Researcher: The target is stage V sporulation protein SpoVS, from the Terrabacteria group.

Target sequence: MENKELQPWELKVSSKSQVNSLAGAIAKVYKQYGKAELITIGAGALNQATKAVARARGFTASSGHNLGIIPVYSQVVIEEEERTTLRLQVVDVKYI

Starting minibinder: QYSKKEKKKFKKELNKIVKKVEKKAEKKIKKEAKDSDERIEAANEIYGDTKKEIKDFAKKNGVPDVQDALMDAAVIVQKFI

In silico complex, binder last:
């Protein structure tokens, strides 16, 4: 088993993740670490992750952040198999 | 309009609500959930219940901003998924 523990700014997303809950977590993590990354496998998880970033903009607008995403291909090991993922790197668009 | 003492009291009460999330998550997500679907469902239920409790507290006491408490609750459940 070669699963790596998540960093504090990394968030697992599933197709069943709720947008409001995930958005709150994104906002908190971004405020704490200056970054957040959403790990998605499949279209359903990507949909919830993207919606959650959109909602998180409401939580962080008062702090002067304008959040966006940079999608990056990656791999994870699940049940001893490598799976291709999309990681959404949450960024403040005024600094890129 | 609230004094410094009243704001501190409200923060303390909101923190009590948020602290319950970790115990619920440890039990229902970490120990009782059998798979990833059950972990996520338990996380959704815990967050939904906690959000309702926080918003009910805010409405009853006229507290205008509970976003920090909501975000704290959200990140706690996310850690157990």
């Amino acid at each position: 088993m070669e699963n790596k523990e998540l960093q504090p700014w990394e968030l697992k997303v599933s197709s069943k993740s709720q947008v409001n809950s995930l958005a709150g977590a994104i906002a908190k993590v971004y405020k704490q670490y200056g970054k957040a990354e959403l790990i998605t496998i499949g279209a359903g998880a990507l949909n919830q992750a993207t919606k959650a970033v959109a909602r998180a903009r409401g939580f962080t607008a008062s702090s002067g952040h304008n959040l966006g995403i940079i999608p990056v291909y990656s791999q994870v090991v699940i049940e001893e198999e490598e799976r291709t993922t999309l990681r959404l790197q949450v960024v403040d668009v005024k600094y890129i | 309009q609230y004094s410094k003492k009243e704001k501190k009291k409200f923060k303390k009460e909101l923190n009590k609500i948020v602290k319950k999330v970790e115990k619920k998550a440890e039990k229902k997500i970490k120990k009782e959930a059998k798979d990833s679907d059950e972990r996520i469902e338990a996380a959704n239920e815990i967050y939904g219940d906690t959000k309702k409790e926080i918003k009910d507290f805010a409405k009853k006491n006229g507290v205008p901003d509970v976003q920090d408490a909501l975000m704290d609750a959200a990140v706690i459940v996310q850690k157990f998924i």

Modeller: All structures and binding effects here are computed predictions, not laboratory measurements.

Researcher: What does D72N do in the binder's third helix?

Modeller: Computed binding goes down sharply. D72 forms a salt bridge with target K28, whereas the mutant cannot be placed reliably on the target. Asparagine keeps roughly the same shape but drops the charge, so the charge is probably what matters.

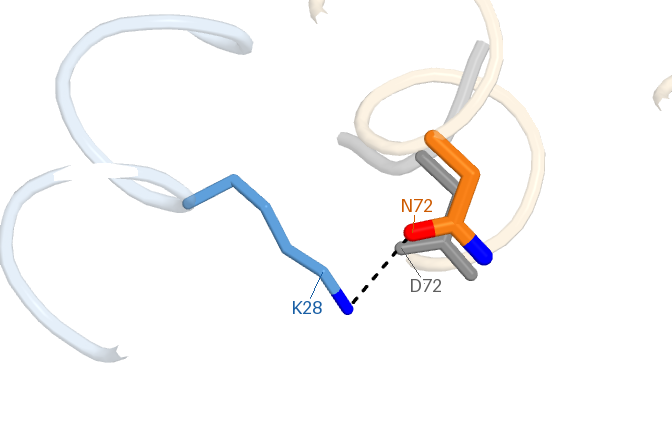
D72N beside target K28, with the old side chain gray, the new one orange and target residues blue. Here and below, any dashes link polar atoms that lie close in one sampled model; the text follows the consensus of the predictions, so the two can differ.

Researcher: And A74K, on the same helix?

Modeller: It is strongly disfavored by the calculation. A74 lies against G24 and A25 in a target helix, and with lysine no dependable complex emerges. A methyl group lets two helices approach closely, likely leaving no room for a long, charged side chain.

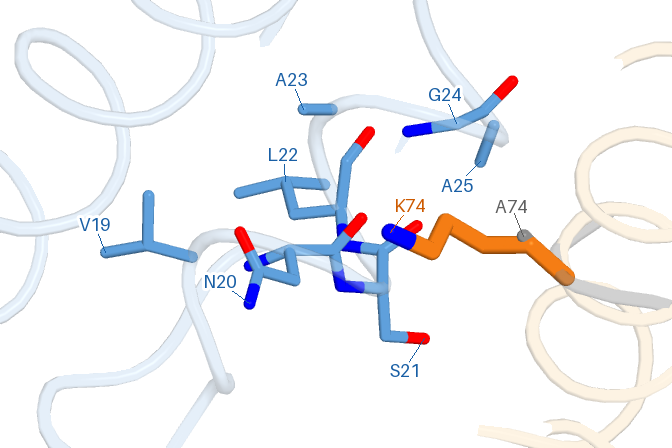
A74K laid onto the earlier design's pose, near target S21, G24 and A25.

Researcher: How about I40E, in the binder's second helix?

Modeller: That mutant is predicted to bind more weakly. I40 rests against K16 in a target loop. Glutamate might seem a natural partner for lysine, but the mutant's placement is uncertain, so the contacts don't explain the loss.

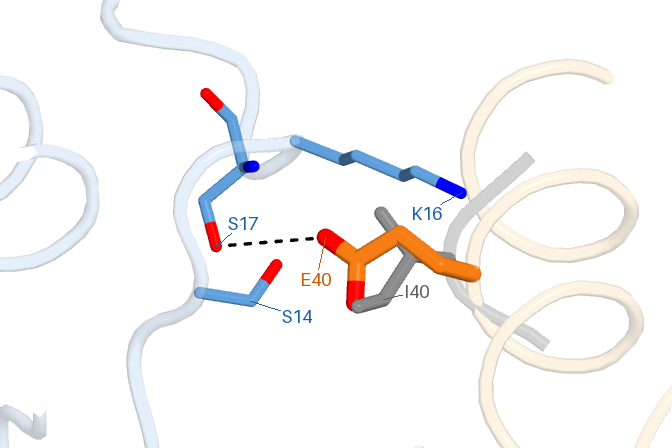
I40E with target S14, K16 and S17.

Researcher: What happens with Q67D, in the third helix?

Modeller: Computed binding goes up greatly, and this mutant becomes the incumbent. Both side chains sit against target F59, so that contact alone doesn't account for the gain. The added negative charge may suit a target face bearing K28 and K31.

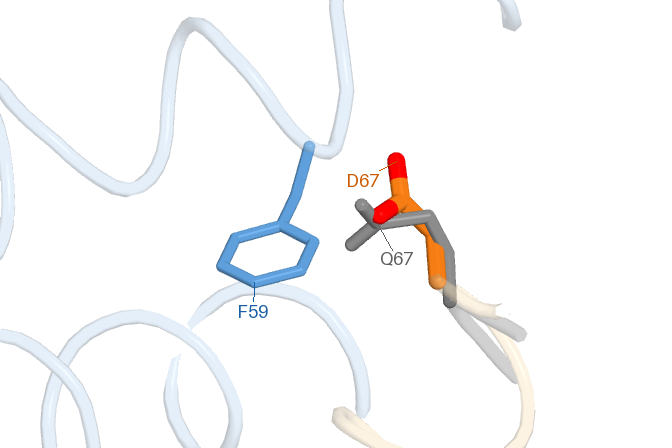
Q67D beside target F59.

Researcher: With D67 in place, what does A74R do?

Modeller: It is predicted to bind far worse. The incumbent's A74 nestles among target S21, G24 and A25, while the mutant has no trustworthy bound arrangement. Like lysine, arginine is probably too large for the space.

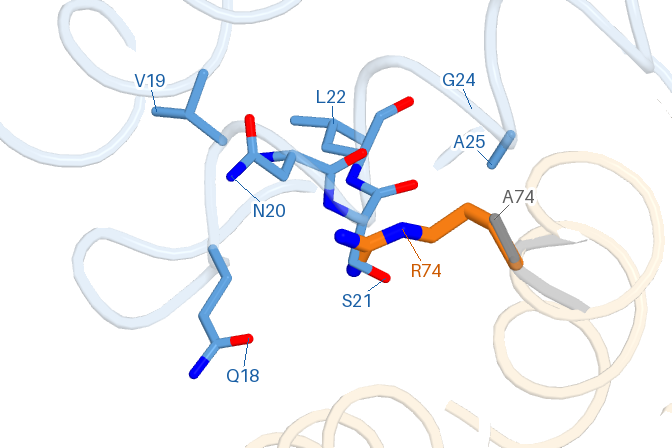
A74R overlaid on the earlier design's pose, near target S21, G24 and A25.

Researcher: And N44D, in the second helix?

Modeller: The edit is computed to be highly unfavorable. N44 hydrogen-bonds to the backbone of target K16 and leans on target Q18. The mutant's position is unresolved, but aspartate lacks the amide's hydrogen-bond donor, which that backbone contact may require.

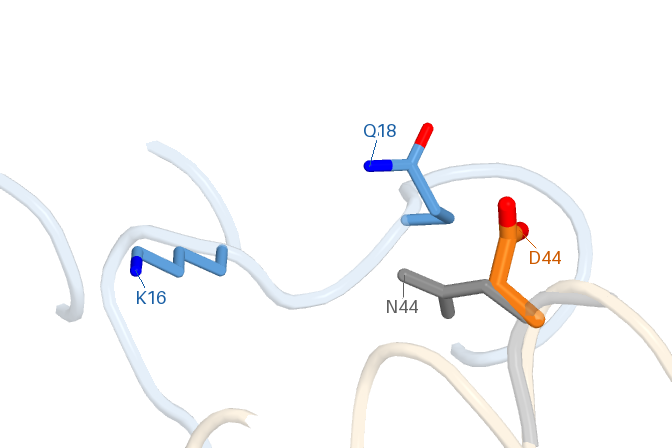
N44D with target K16 and Q18.

Researcher: What about K51Q+L70A, spanning the second and third helices?

Modeller: Computed binding drops steeply, and no reliable complex is predicted. Beforehand, binder K51 only grazes target N20, and binder L70 only brushes target F59. Losing leucine's bulk could loosen the binder's own fold, but neither edit can be singled out.

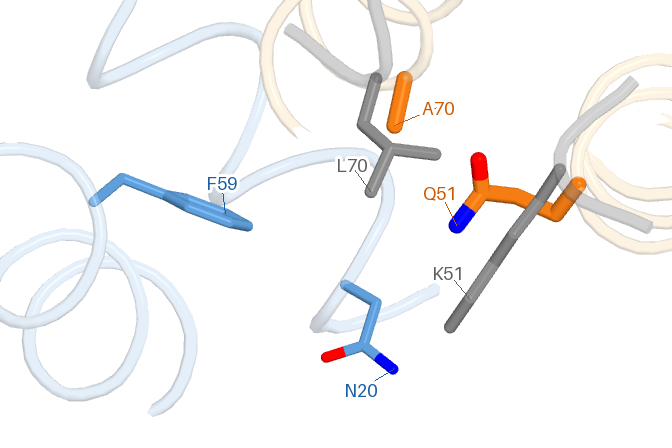
K51Q+L70A with target N20 and F59.

Researcher: How does N44D+M71Q fare?

Modeller: The calculation strongly disfavors it and leaves its docking uncertain. Besides altering the amide that reaches target K16, it replaces a third-helix methionine that spreads across target G24, A27, K28, K31 and F59. N44D is already very unfavorable alone, so this says little about M71Q.

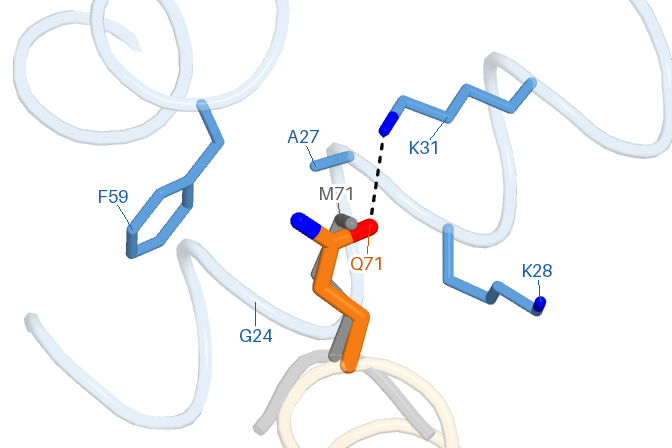
M71Q among target G24, A27, K28, K31 and F59.

Researcher: And M71R by itself?

Modeller: It is predicted to bind much more weakly, with no well-defined placement. Flexible, nonpolar methionine seems suited to the ring of target F59 and the hydrocarbon stems of target K28 and K31. Arginine would bring positive charge beside those lysines.

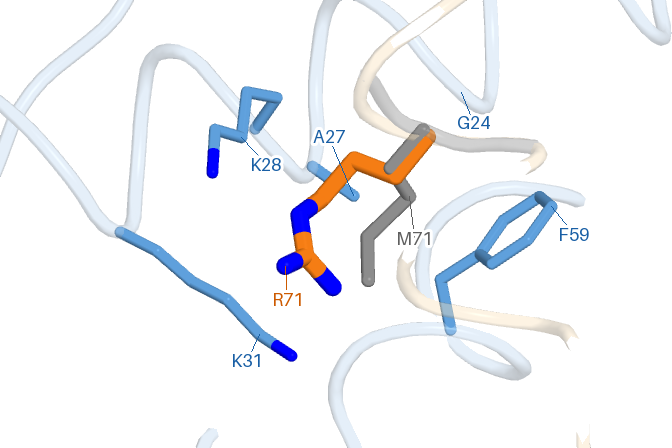
M71R laid onto the earlier design's pose, with target G24, A27, K28, K31 and F59.

Researcher: What does A74I+V77S do to the third helix?

Modeller: Computed binding falls a long way, and the bound geometry is unclear. In the incumbent, A74 fits against target S21, G24 and A25, while V77 just skims that serine. Crowding by isoleucine would agree with the lysine and arginine results, although V77S may contribute.

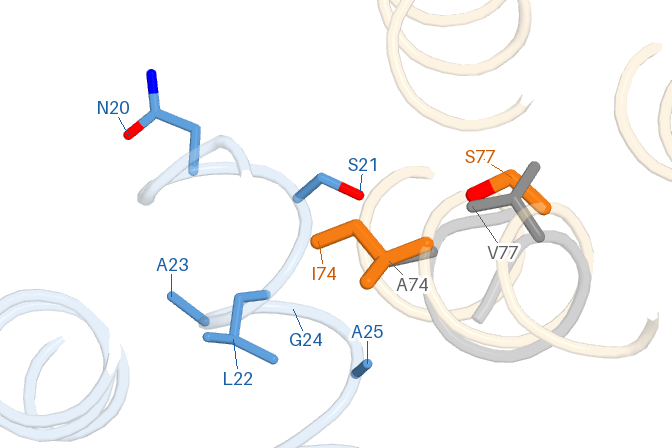
A74I+V77S overlaid on the earlier design's pose, near target S21, G24 and A25.

Researcher: What about I40T, in the second helix?

Modeller: This mutant is predicted to bind more tightly and becomes the incumbent. I40 touches target S14 and K16, whereas T40 keeps only the K16 contact, so the contacts offer no clear reason. Perhaps this loop suits a neutral, beta-branched residue better than glutamate, especially a small, polar one.

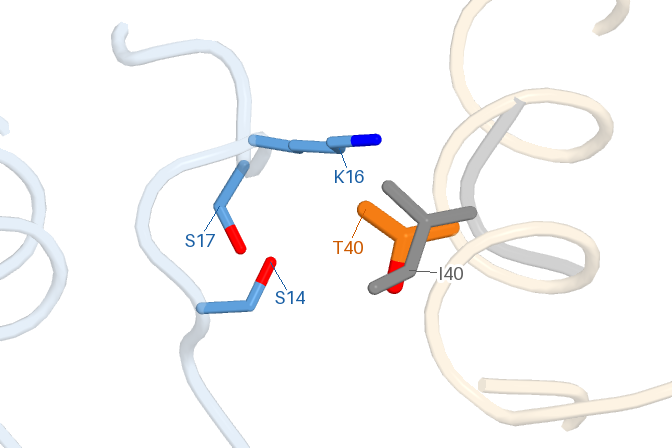
I40T with target S14, K16 and S17.

Researcher: On that background, how does D67I do?

Modeller: It is computed to be unfavorable. D67 lies against target F59, but isoleucine hardly reaches the ring. A more hydrophobic residue need not fit an aromatic neighbor better, and losing the negative charge may also cost something.

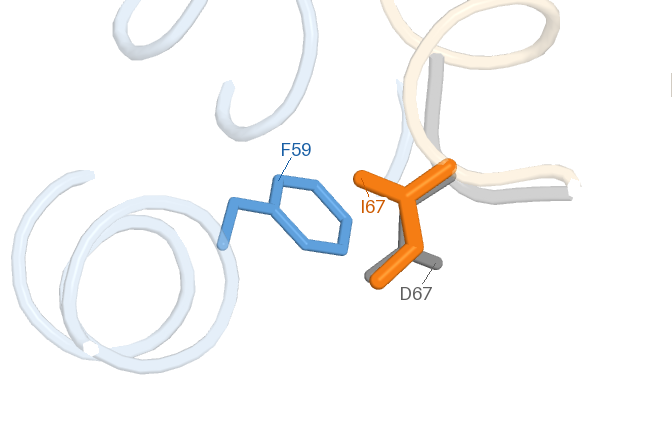
D67I beside target F59.

Researcher: And Y47H+D67R?

Modeller: The pair is predicted to bind far worse. In the second helix, H47 keeps tyrosine's contact with target S21 and adds a hydrogen bond to it, but R67 leaves target F59 and finds no lasting partner. Elsewhere, binder T40 gains a hydrogen bond to target S14, binder D68 a salt bridge with target K28, and binder V75 a contact with target A25. However, binder M71 loses target A27, and binder A74 loses target S21 and G24. The close helix fit may matter more than the added polar bonds, though the two edits' effects cannot be separated.

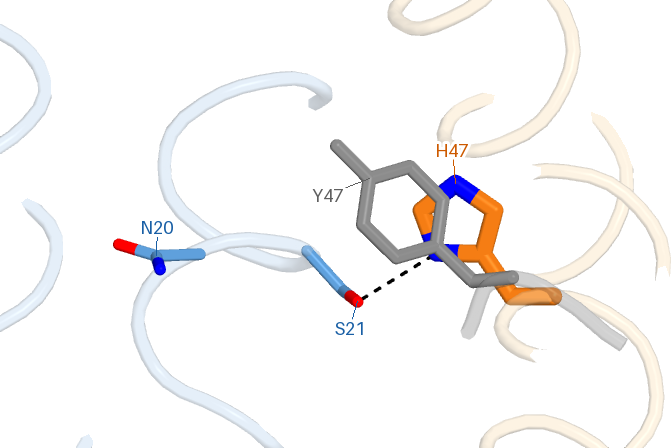
Y47H with target N20 and S21.

Researcher: What does E41F do in the second helix?

Modeller: Computed binding goes down heavily. E41 lies along target K16 and forms a salt bridge with it. Phenylalanine makes no consistent target contact, and binder D37 also stops resting against that lysine, which suggests the charge pair helps hold this region together.

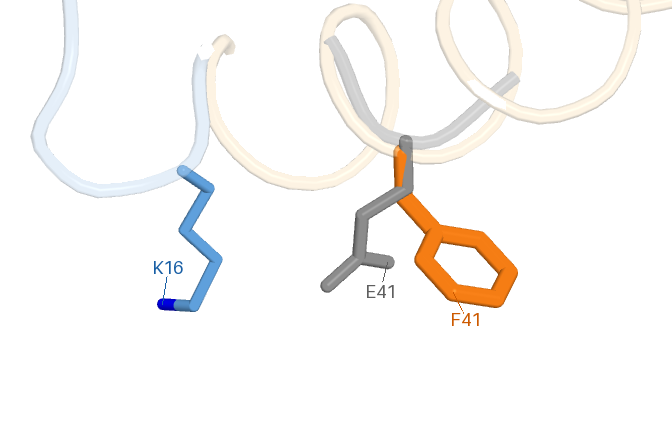
E41F beside target K16.

Researcher: What happens with M71Y+I81E?

Modeller: The mutant is predicted to bind far more weakly, and its place on the target is uncertain. In the incumbent, M71 covers target G24, A27, K28, K31 and F59, while I81, at the binder's C-terminus, hydrogen-bonds through its backbone to target K12. A rigid tyrosine ring may fit poorly where methionine can bend. Glutamate could in principle keep the backbone bond, but the loss cannot be assigned to either edit.

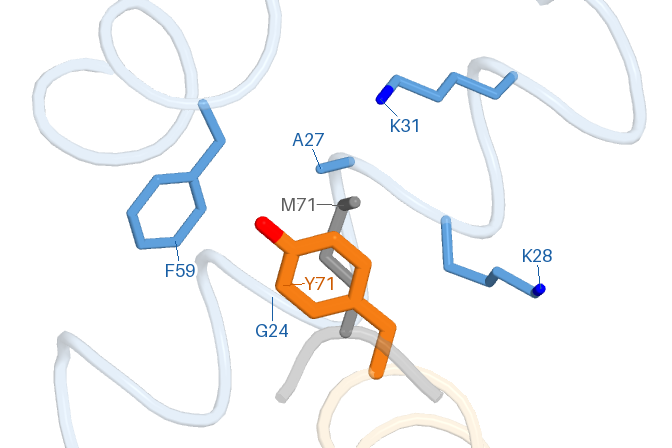
M71Y among target G24, A27, K28, K31 and F59.

Researcher: How about K51R+D68E?

Modeller: The pair is favored by the calculation, and both edits join the incumbent. Each preserves its charge. Binder R51 still only grazes target N20, and third-helix E68, like D68, has no stable target partner. Binder Y47 gains a contact with target N20, perhaps through a small adjustment in fit, but neither edit can take the credit alone.

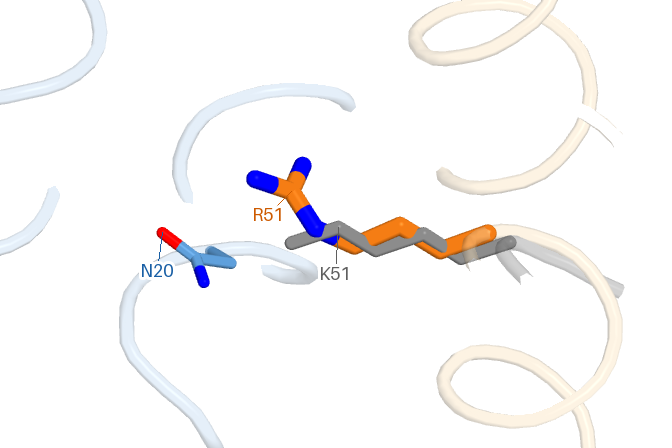
K51R beside target N20.

Researcher: And G48N+V75A?

Modeller: Computed binding goes up, and this mutant becomes the incumbent. In the second helix, G48 has no regular target partner, whereas N48 hydrogen-bonds to target Q18. In the third, A75 still rests against target K28 as valine does, although binder M71 loses its contact with that lysine. The new hydrogen bond or the smaller side chain between the helices could help, but their contributions cannot be told apart.

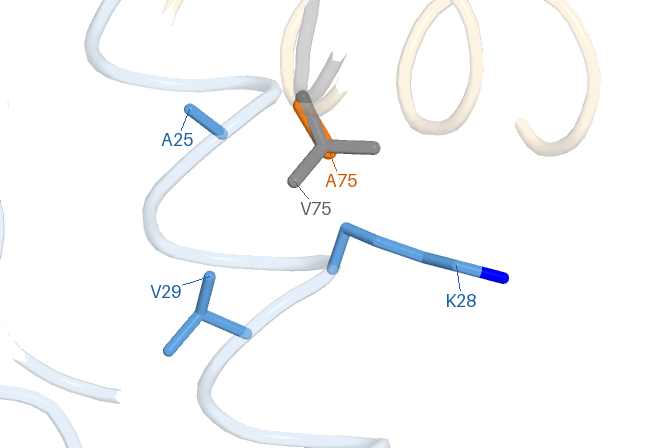
V75A with target A25, K28 and V29.

Researcher: Which design comes out best overall?

Modeller: That incumbent, carrying I40T+G48N+K51R+Q67D+D68E+V75A. It is predicted to bind far better than the starting minibinder, and its interface is modelled with confidence.

Final sequence: QYSKKEKKKFKKELNKIVKKVEKKAEKKIKKEAKDSDERTEAANEIYNDTRKEIKDFAKKNGVPDVDEALMDAAAIVQKFI

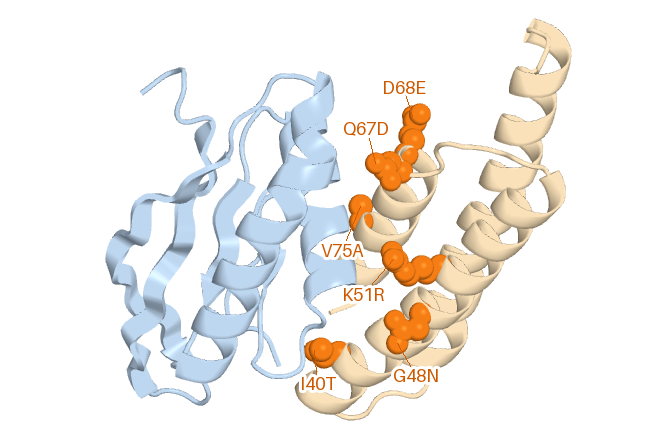
The whole final complex, with the target pale blue, the binder pale orange and the side chains that differ from the start as orange spheres.

Researcher: What does this target want from a binder?

Modeller: The predictions favor a close fit in two regions. Around target K16 and Q18, the binder's second helix supplies an acidic E41, a small, neutral T40 and a hydrogen-bonding amide at N44, with N48 adding another hydrogen bond. Along target S21 through K31 and beside target F59, the third helix supplies a tiny A74, a flexible, nonpolar M71, and aspartates at 67 and 72, the latter paired with target K28. Binder Q78 and I81 also hydrogen-bond to target K12, though no mutant isolates their importance.

The calculation disfavors bulk at binder position 74, arginine at 71, acids at 40 or 44, and removing the negative charge at 41, 67 or 72. Extra polar bonds appear to be a poor trade when the snug fit of binder M71 and A74 is lost.